Scientist: The target is a PucR family transcriptional regulator (purine catabolism regulatory protein) from Candidatus Hakubella thermalkaliphila: MSVTVRDVLSLEVMKPAKLLAGKDGLGRKVRWVHVSDVPEPTRWLVGEEFILTNAVCISHEEALQEKFIYELESINAAGVAISCGGPFLKHVTEGMKRIANSFSLPLIELPWELRFVDIY

The starting nanobody, numbered sequentially, is: QVQLVESGGGLVQAGGSLRLSCAASGRTSSIHYMGWFRQAPGKEREIVGAIKRVNDRTYYADSVRGRVTISRDYAQNTVYLQMNSLKPEDTAVYYCAALTDPNAIYIFDPDEYDYWGQGTQVTVSS

This is the structural model for those sequences.
Amino acid sequence: MSVTVRDVLSLEVMKPAKLLAGKDGLGRKVRWVHVSDVPEPTRWLVGEEFILTNAVCISHEEALQEKFIYELESINAAGVAISCGGPFLKHVTEGMKRIANSFSLPLIELPWELRFVDIY
Amino acid sequence: QVQLVESGGGLVQAGGSLRLSCAASGRTSSIHYMGWFRQAPGKEREIVGAIKRVNDRTYYADSVRGRVTISRDYAQNTVYLQMNSLKPEDTAVYYCAALTDPNAIYIFDPDEYDYWGQGTQVTVSS
Repeated sequence: MSVTVRDVLSLEVMKPAKLLAGKDGLGRKVRWVHVSDVPEPTRWLVGEEFILTNAVCISHEEALQEKFIYELESINAAGVAISCGGPFLKHVTEGMKRIANSFSLPLIELPWELRFVDIY
Repeated sequence: QVQLVESGGGLVQAGGSLRLSCAASGRTSSIHYMGWFRQAPGKEREIVGAIKRVNDRTYYADSVRGRVTISRDYAQNTVYLQMNSLKPEDTAVYYCAALTDPNAIYIFDPDEYDYWGQGTQVTVSS
């Protein structure tokens, strides 16, 4: 029995989430939910993770934000949800959406107030 | 150390279909991605789609999404590009390419690909 990104988005706690890109990837299997705030997500990951992040390590430079999306696909991530509107990344950028769409990698924006611990 | 040979190009009427093949030889175990690119006259080479060797995940450019399918035959080290519902704007030379750097992440960039076939012409008439 596999959980998909679509299933994760259907959770009551995910109701404030906005799917911004990668809709064709909503069928991707989710093996883990992983909170990441390090600049190299591949260091600790085995694939099929749904990534939750506040983007602290990449919020200062658009090139890092775009590289992050490439890195997530390189490690076979299931998708990513980014907490925006707080002290780090204000919003998901157009470049991030474009790259995520090219990969069909689900890219989700969360309000800053949503706590990651509540998404399990 | 990798050689790639494309085949299957030709002339087809709009709305028709073609299947391109890319036979790989040499150190094929070093291939991380196989990509299909195309270049129309006066334009830059652009991605059509790619397949990741480890899990067969496929990627497609928006201009062809829904009309093409990439598949692989492991026994023959061959990658296929099935193109359907062809349009005159699909007219181009189509190239097969191999990306062998396991750390490369920019898989839509033709400059990331180390090995290239000679190309096969696809012409779609109206």

Colleague: All structures and mutation effects here come from computational prediction rather than measurement.

Scientist: Would you expect Y106H+F108L to help this binder engage the target?

Colleague: No, it is predicted to hinder engagement severely. In the binder's CDR3, Y106 rests against target Y70, and F108 against target S102 and F103. With both side chains smaller, no reliable binding pose emerges, perhaps because they cover too little of these helical residues. The starting sequence remains the working design.

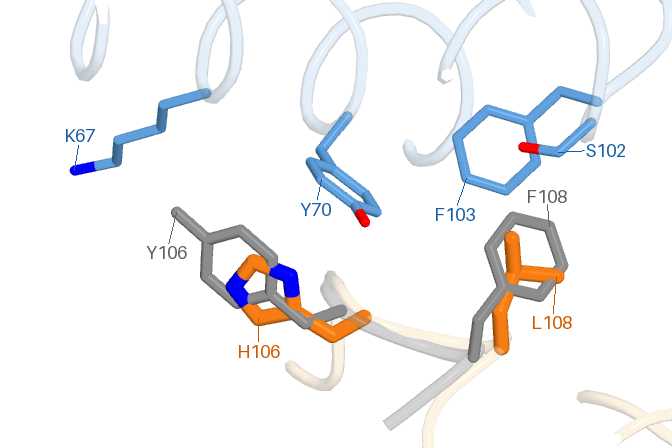
Y106H+F108L is shown with old side chains gray, new ones orange, and target K67, Y70, S102 and F103 blue. These views use one predicted model apiece and draw its polar contacts as dashes; some don't hold up in repeat predictions, and the text doesn't count them.

Scientist: Good or bad for binding: Y33N+F108D?

Colleague: Good, by prediction, and this becomes the working design. In CDR1, N33 gives up a glancing contact with target S74. Binder position 108 leaves target S102 and F103 to lie against Y70 and hydrogen-bond to it, a natural pairing of carboxylate and tyrosine. In CDR2, R57 and Y59 release target E73, and R57 gains hydrogen bonds to the target backbone at N76 and A77. Neither mutation can take sole credit from this variant.

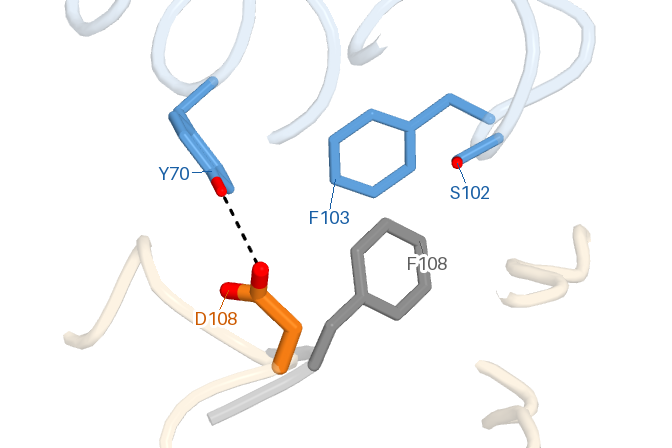
F108D is shown with target Y70, S102 and F103.

Scientist: Is binding lower or higher after T58S+D108K?

Colleague: Much lower in the prediction, so we keep the working design. Binder T58 only grazes target S102 and F103, whereas D108 hydrogen-bonds to target Y70. The variant has no dependable pose. Reversing the charge at 108 is the likelier cause, though that is an inference.

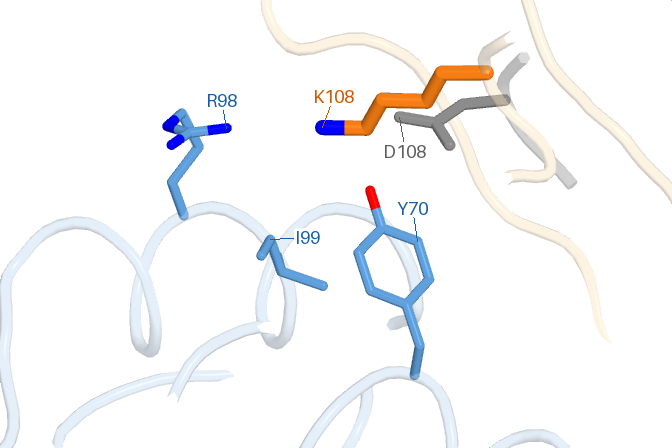
D108K is overlaid on the earlier pose near target Y70, R98 and I99.

Scientist: Does Y59S give better affinity than the working design has?

Colleague: No, predicted affinity is poorer, so Y59 stays. This CDR2 ring covers target S102 and F103, while serine reaches only F103. The backbone of binder Y60 also loses a hydrogen bond to S102, suggesting the ring helps seat that stretch. A new salt bridge from binder K52 to target E73 does not make up the loss.

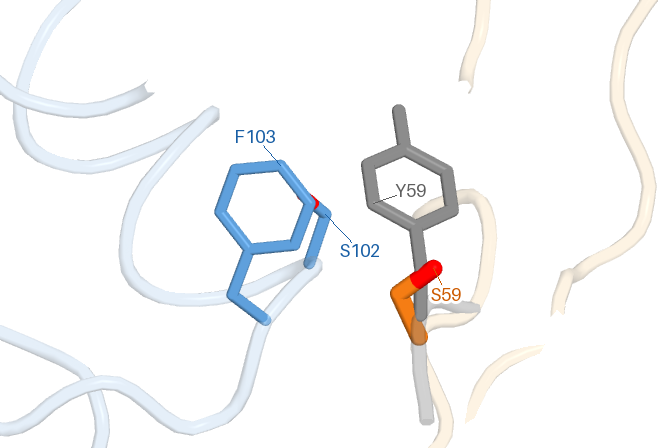
Y59S is shown with target S102 and F103.

Scientist: Can the N55Y+R57L+T58L+I105T variant out-bind the working design?

Colleague: No, it is predicted to fall far short and is dropped. Binder N55 and R57 normally hydrogen-bond to the target loop at N76 and A77, while I105 lies across target K67, Y70 and S74. Leucine cannot replace arginine's hydrogen bonds, and threonine offers less nonpolar surface than isoleucine. With no credible pose, the four effects cannot be separated.

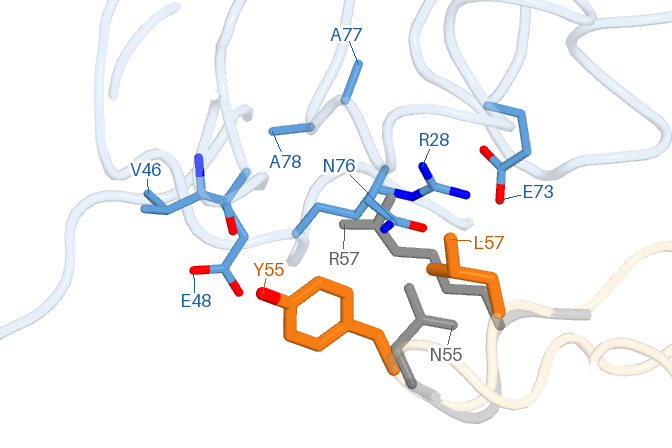
N55Y and R57L are overlaid on the earlier pose near target R28, E73, N76 and A77.

Scientist: Would you expect R57H+T58W+Y106D+I107K to help engagement?

Colleague: No, it is expected to hinder it greatly, and the working design stands. Besides shortening R57 and enlarging T58, it puts charges where binder Y106 and I107 meet target Y70 and F103. Those rings probably prefer nonpolar neighbours, but the variant cannot be placed reliably enough to tell.

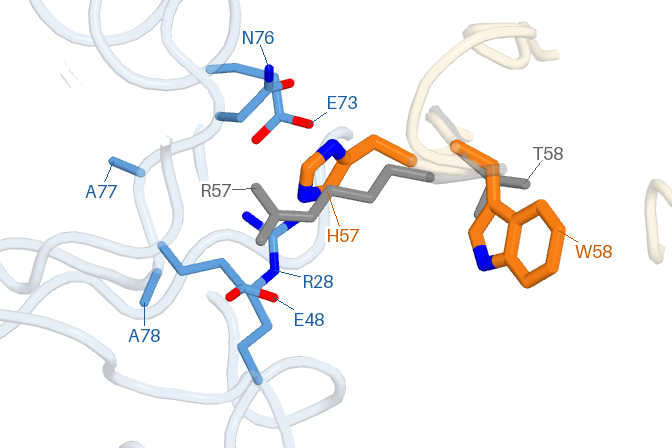
R57H and T58W are overlaid on the earlier pose near target R28, E73, N76 and A77.

Scientist: Good or bad for binding: D108L?

Colleague: Very bad, as modelled, so D108 stays. Leucine is roughly aspartate's shape but cannot hydrogen-bond to target Y70 through its side chain, and the pose becomes uncertain. This single mutation suggests that nonpolar contact cannot replace the carboxylate.

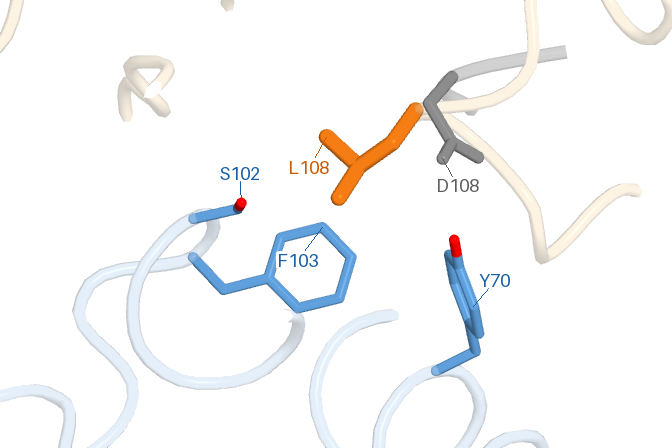
D108L is shown with target Y70, S102 and F103.

Scientist: Is binding lower or higher after V54S?

Colleague: Higher, by prediction, and S54 joins the working design. Neither valine nor the smaller, polar serine makes a consistent target contact at this CDR2 position, so the contacts do not explain the gain.

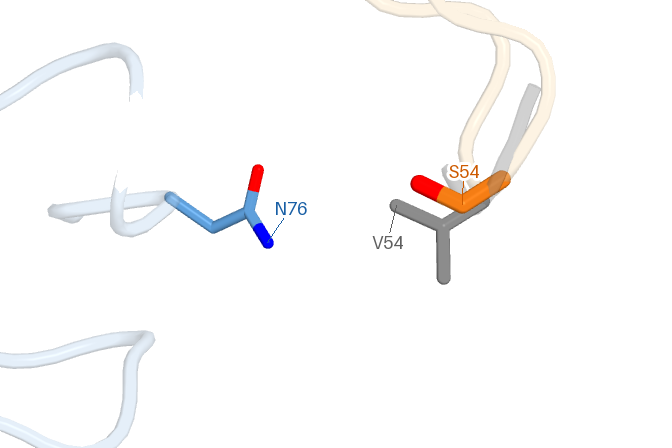
V54S is shown with target N76.

Scientist: Does N55Y+Y59S+I105V+Y106M give better affinity than the working design has?

Colleague: No, computed affinity is far poorer, and none is kept. The variant replaces N55, which hydrogen-bonds to target N76, and trims three binder side chains that cover the helices around target Y70 and F103. No clear pose remains. Y59S is unfavourable alone, and the others plausibly add to the damage.

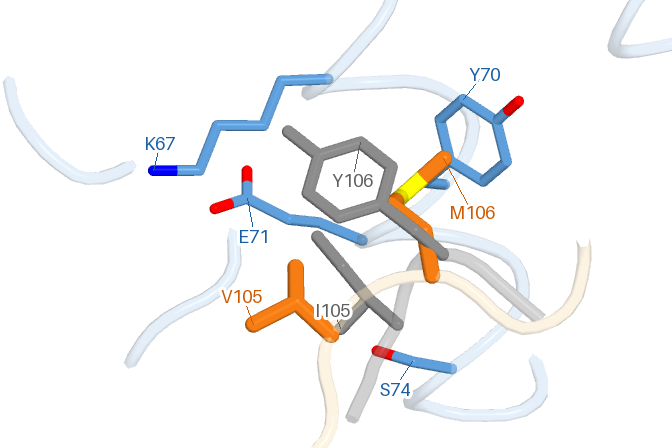
I105V and Y106M are overlaid on the earlier pose near target K67, Y70, E71 and S74.

Scientist: Can I107P+D109R out-bind the working design?

Colleague: No, it falls short in the prediction and is set aside. In CDR3, proline keeps isoleucine's contact with target F103 and adds Y70, while position 109 has no stable target contact before or after. Binder K52 gains a salt bridge to target E73, but framework R65 loses touch with target N101. Either mutation could be responsible.

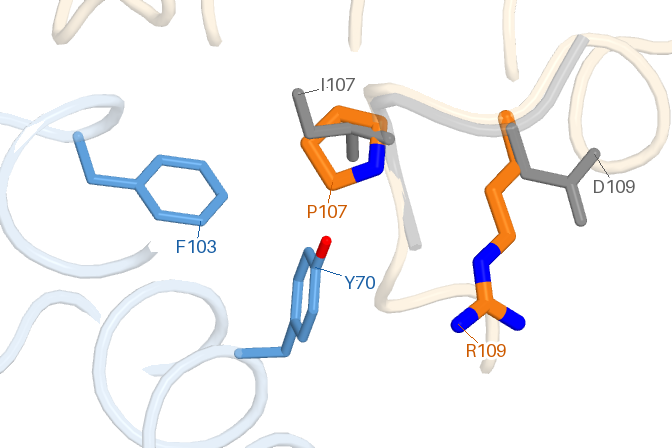
I107P+D109R is shown with target Y70 and F103.

Scientist: Would you expect R57K+Y59K+I105L+Y106F to help engagement?

Colleague: No, modelled engagement is much worse, with no trustworthy pose, so nothing carries forward. Three mutations look conservative, yet lysine lacks the branched, hydrogen-bonding tip R57 offers the target loop, leucine reshapes the contact with target K67, Y70 and S74, and phenylalanine drops a hydroxyl. Y59K also removes a ring from beside target F103. Any of these may contribute.

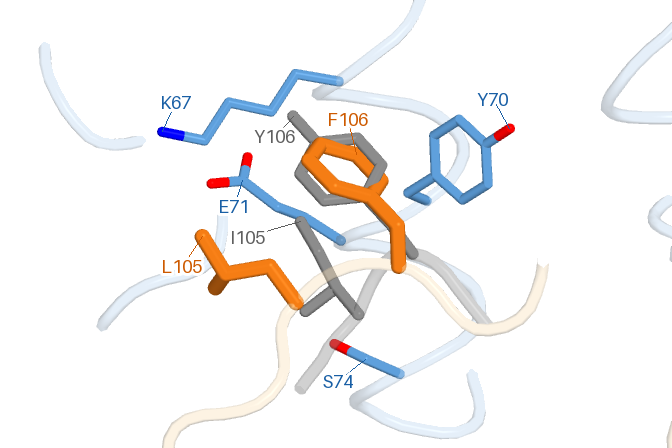
I105L and Y106F are overlaid on the earlier pose near target K67, Y70, E71 and S74.

Scientist: Good or bad for binding: N33Y+T100L+I107P+E112V?

Colleague: Good, as predicted, and all four enter the working design. Binder P107 again touches both Y70 and F103 of the target, and the restored Y33 brushes target E73 and F103. CDR3 positions 100 and 112 become nonpolar, still without lasting target contacts. Proline's ring suits aromatic surfaces, but it appears in both a loss and a gain, so the accompanying mutations matter.

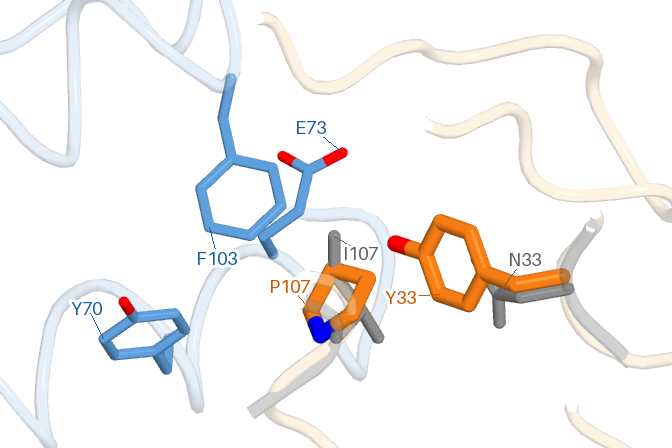
N33Y and I107P are shown with target Y70, E73 and F103.

Scientist: Is binding lower or higher after I105Q?

Colleague: Lower, by prediction, so I105 stays. Isoleucine spans target K67, Y70 and S74 along one helix face, whereas glutamine keeps only S74. Binder P107 also loses contact with Y70. A branched, nonpolar side chain seems to hold this part of CDR3 against the helix.

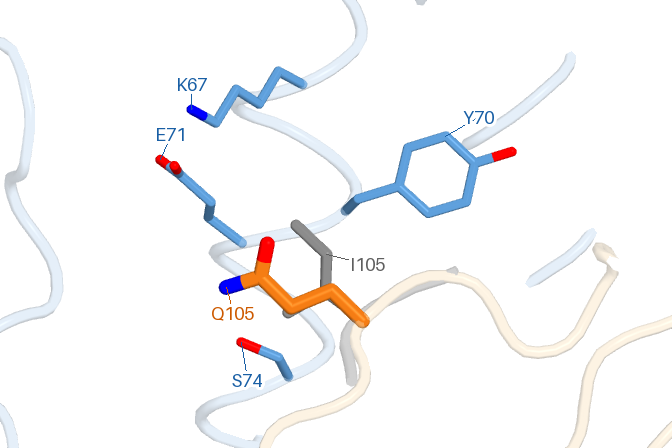
I105Q is shown with target K67, Y70, E71 and S74.

Scientist: Does D108F give better affinity than the working design has?

Colleague: No, predicted affinity is far poorer, and D108 is retained. Phenylalanine abandons target Y70 and returns to S102 and F103. Binder R57 and Y59 regain target E73, but Y59 loses target S102, Y60 loses a hydrogen bond to it, and R65 leaves target N101. This isolates aspartate's advantage over the original residue, and suggests that F108 competes with Y59 for the same patch.

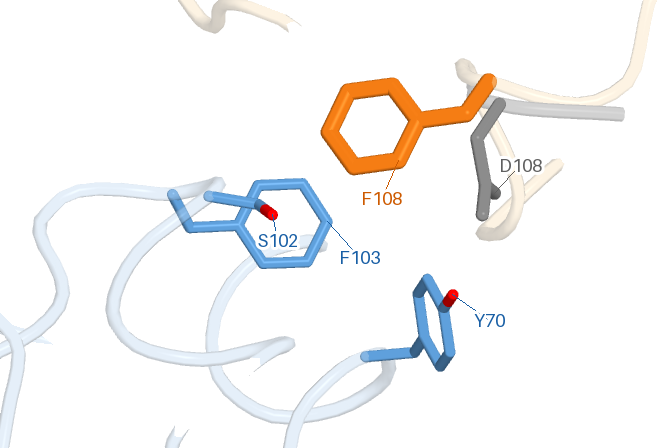
D108F is shown with target Y70, S102 and F103.

Scientist: Can Y33W+P107E out-bind the working design?

Colleague: No, it is computed to fall far short and is discarded. Glutamate puts a charge where binder P107 nestles against target Y70 and F103, and tryptophan adds bulk where Y33 skims target E73 and F103. Either could explain why no convincing pose appears.

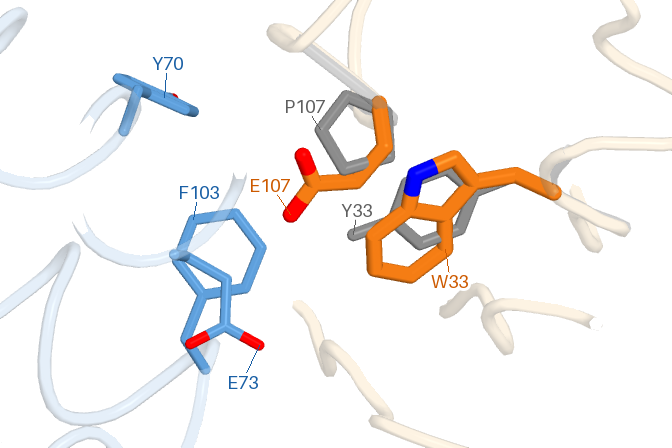
Y33W+P107E is overlaid on the earlier pose near target Y70, E73 and F103.

Scientist: Would you expect R57S+T58S+I105T+D108E to help engagement?

Colleague: No, it is predicted to hinder it badly, so the working design is unchanged. Serine at binder position 57 probably cannot reach the target backbone at N76 and A77, and T105 offers the helix less nonpolar surface. E108 keeps the charge beside target Y70 but lengthens the side chain. The pose is unresolved, and glutamate cannot be judged separately.

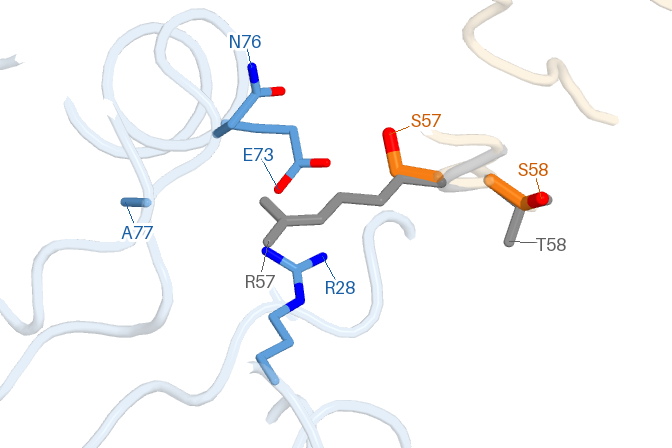
R57S and T58S are overlaid on the earlier pose near target R28, E73, N76 and A77.

Scientist: Good or bad for binding: K52D+N55V+P107G+D108L?

Colleague: Very bad in the prediction, with no settled pose, and it is not kept. Binder K52 and N55 both hydrogen-bond to target N76, and K52 also to the backbone of target E73. Aspartate and valine side chains cannot donate such bonds, and glycine removes proline's ring. D108L, very damaging alone, might be enough to explain the result.

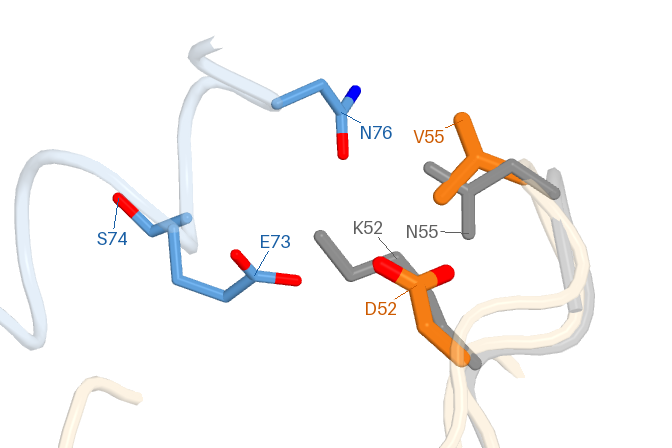
K52D and N55V are overlaid on the earlier pose near target E73, S74 and N76.

Scientist: Which design comes out best overall?

Colleague: The one carrying V54S+T100L+I107P+F108D+E112V. It is predicted to bind far better than the start, with a confidently modelled interface: QVQLVESGGGLVQAGGSLRLSCAASGRTSSIHYMGWFRQAPGKEREIVGAIKRSNDRTYYADSVRGRVTISRDYAQNTVYLQMNSLKPEDTAVYYCAALLDPNAIYPDDPDVYDYWGQGTQVTVSS

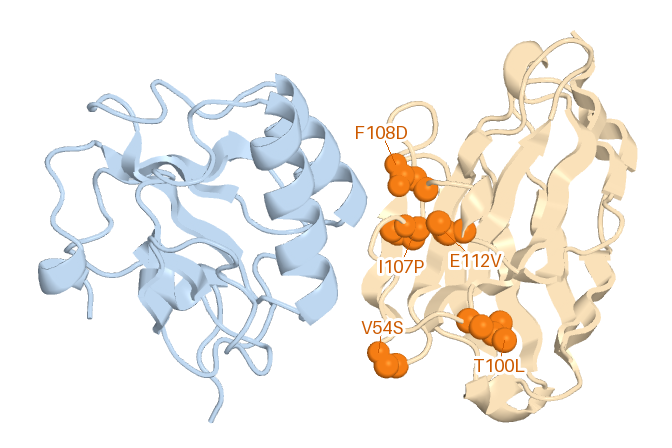
The final complex shows the target pale blue, the binder pale orange, and side chains that differ from the start as orange spheres.

Scientist: What does this target want from a binder?

Colleague: The predictions favour covering target Y70 and F103, with hydrogen bonds around them. Single mutations give the firmest lessons: aspartate at binder 108 to hydrogen-bond with Y70, nonpolar isoleucine at 105 along that helix, and tyrosine at 59 over target S102 and F103. Serine at 54 also helps, for no evident reason.

Combined mutations suggest keeping binder Y106 against Y70, a nonpolar proline or isoleucine at 107, and the hydrogen-bonding K52, N55 and R57 around target N76, even though R57 lies near the like-charged target R28. Framework Y60 and R65 extend the interface to target S102 and N101.

The predictions disfavour leucine or phenylalanine at 108, serine at 59 and glutamine at 105, and less certainly lysine at 108 or a charge at 107. They give no reason to pursue a salt bridge to target E73 at the expense of these contacts, since every variant that gains one is predicted to bind worse.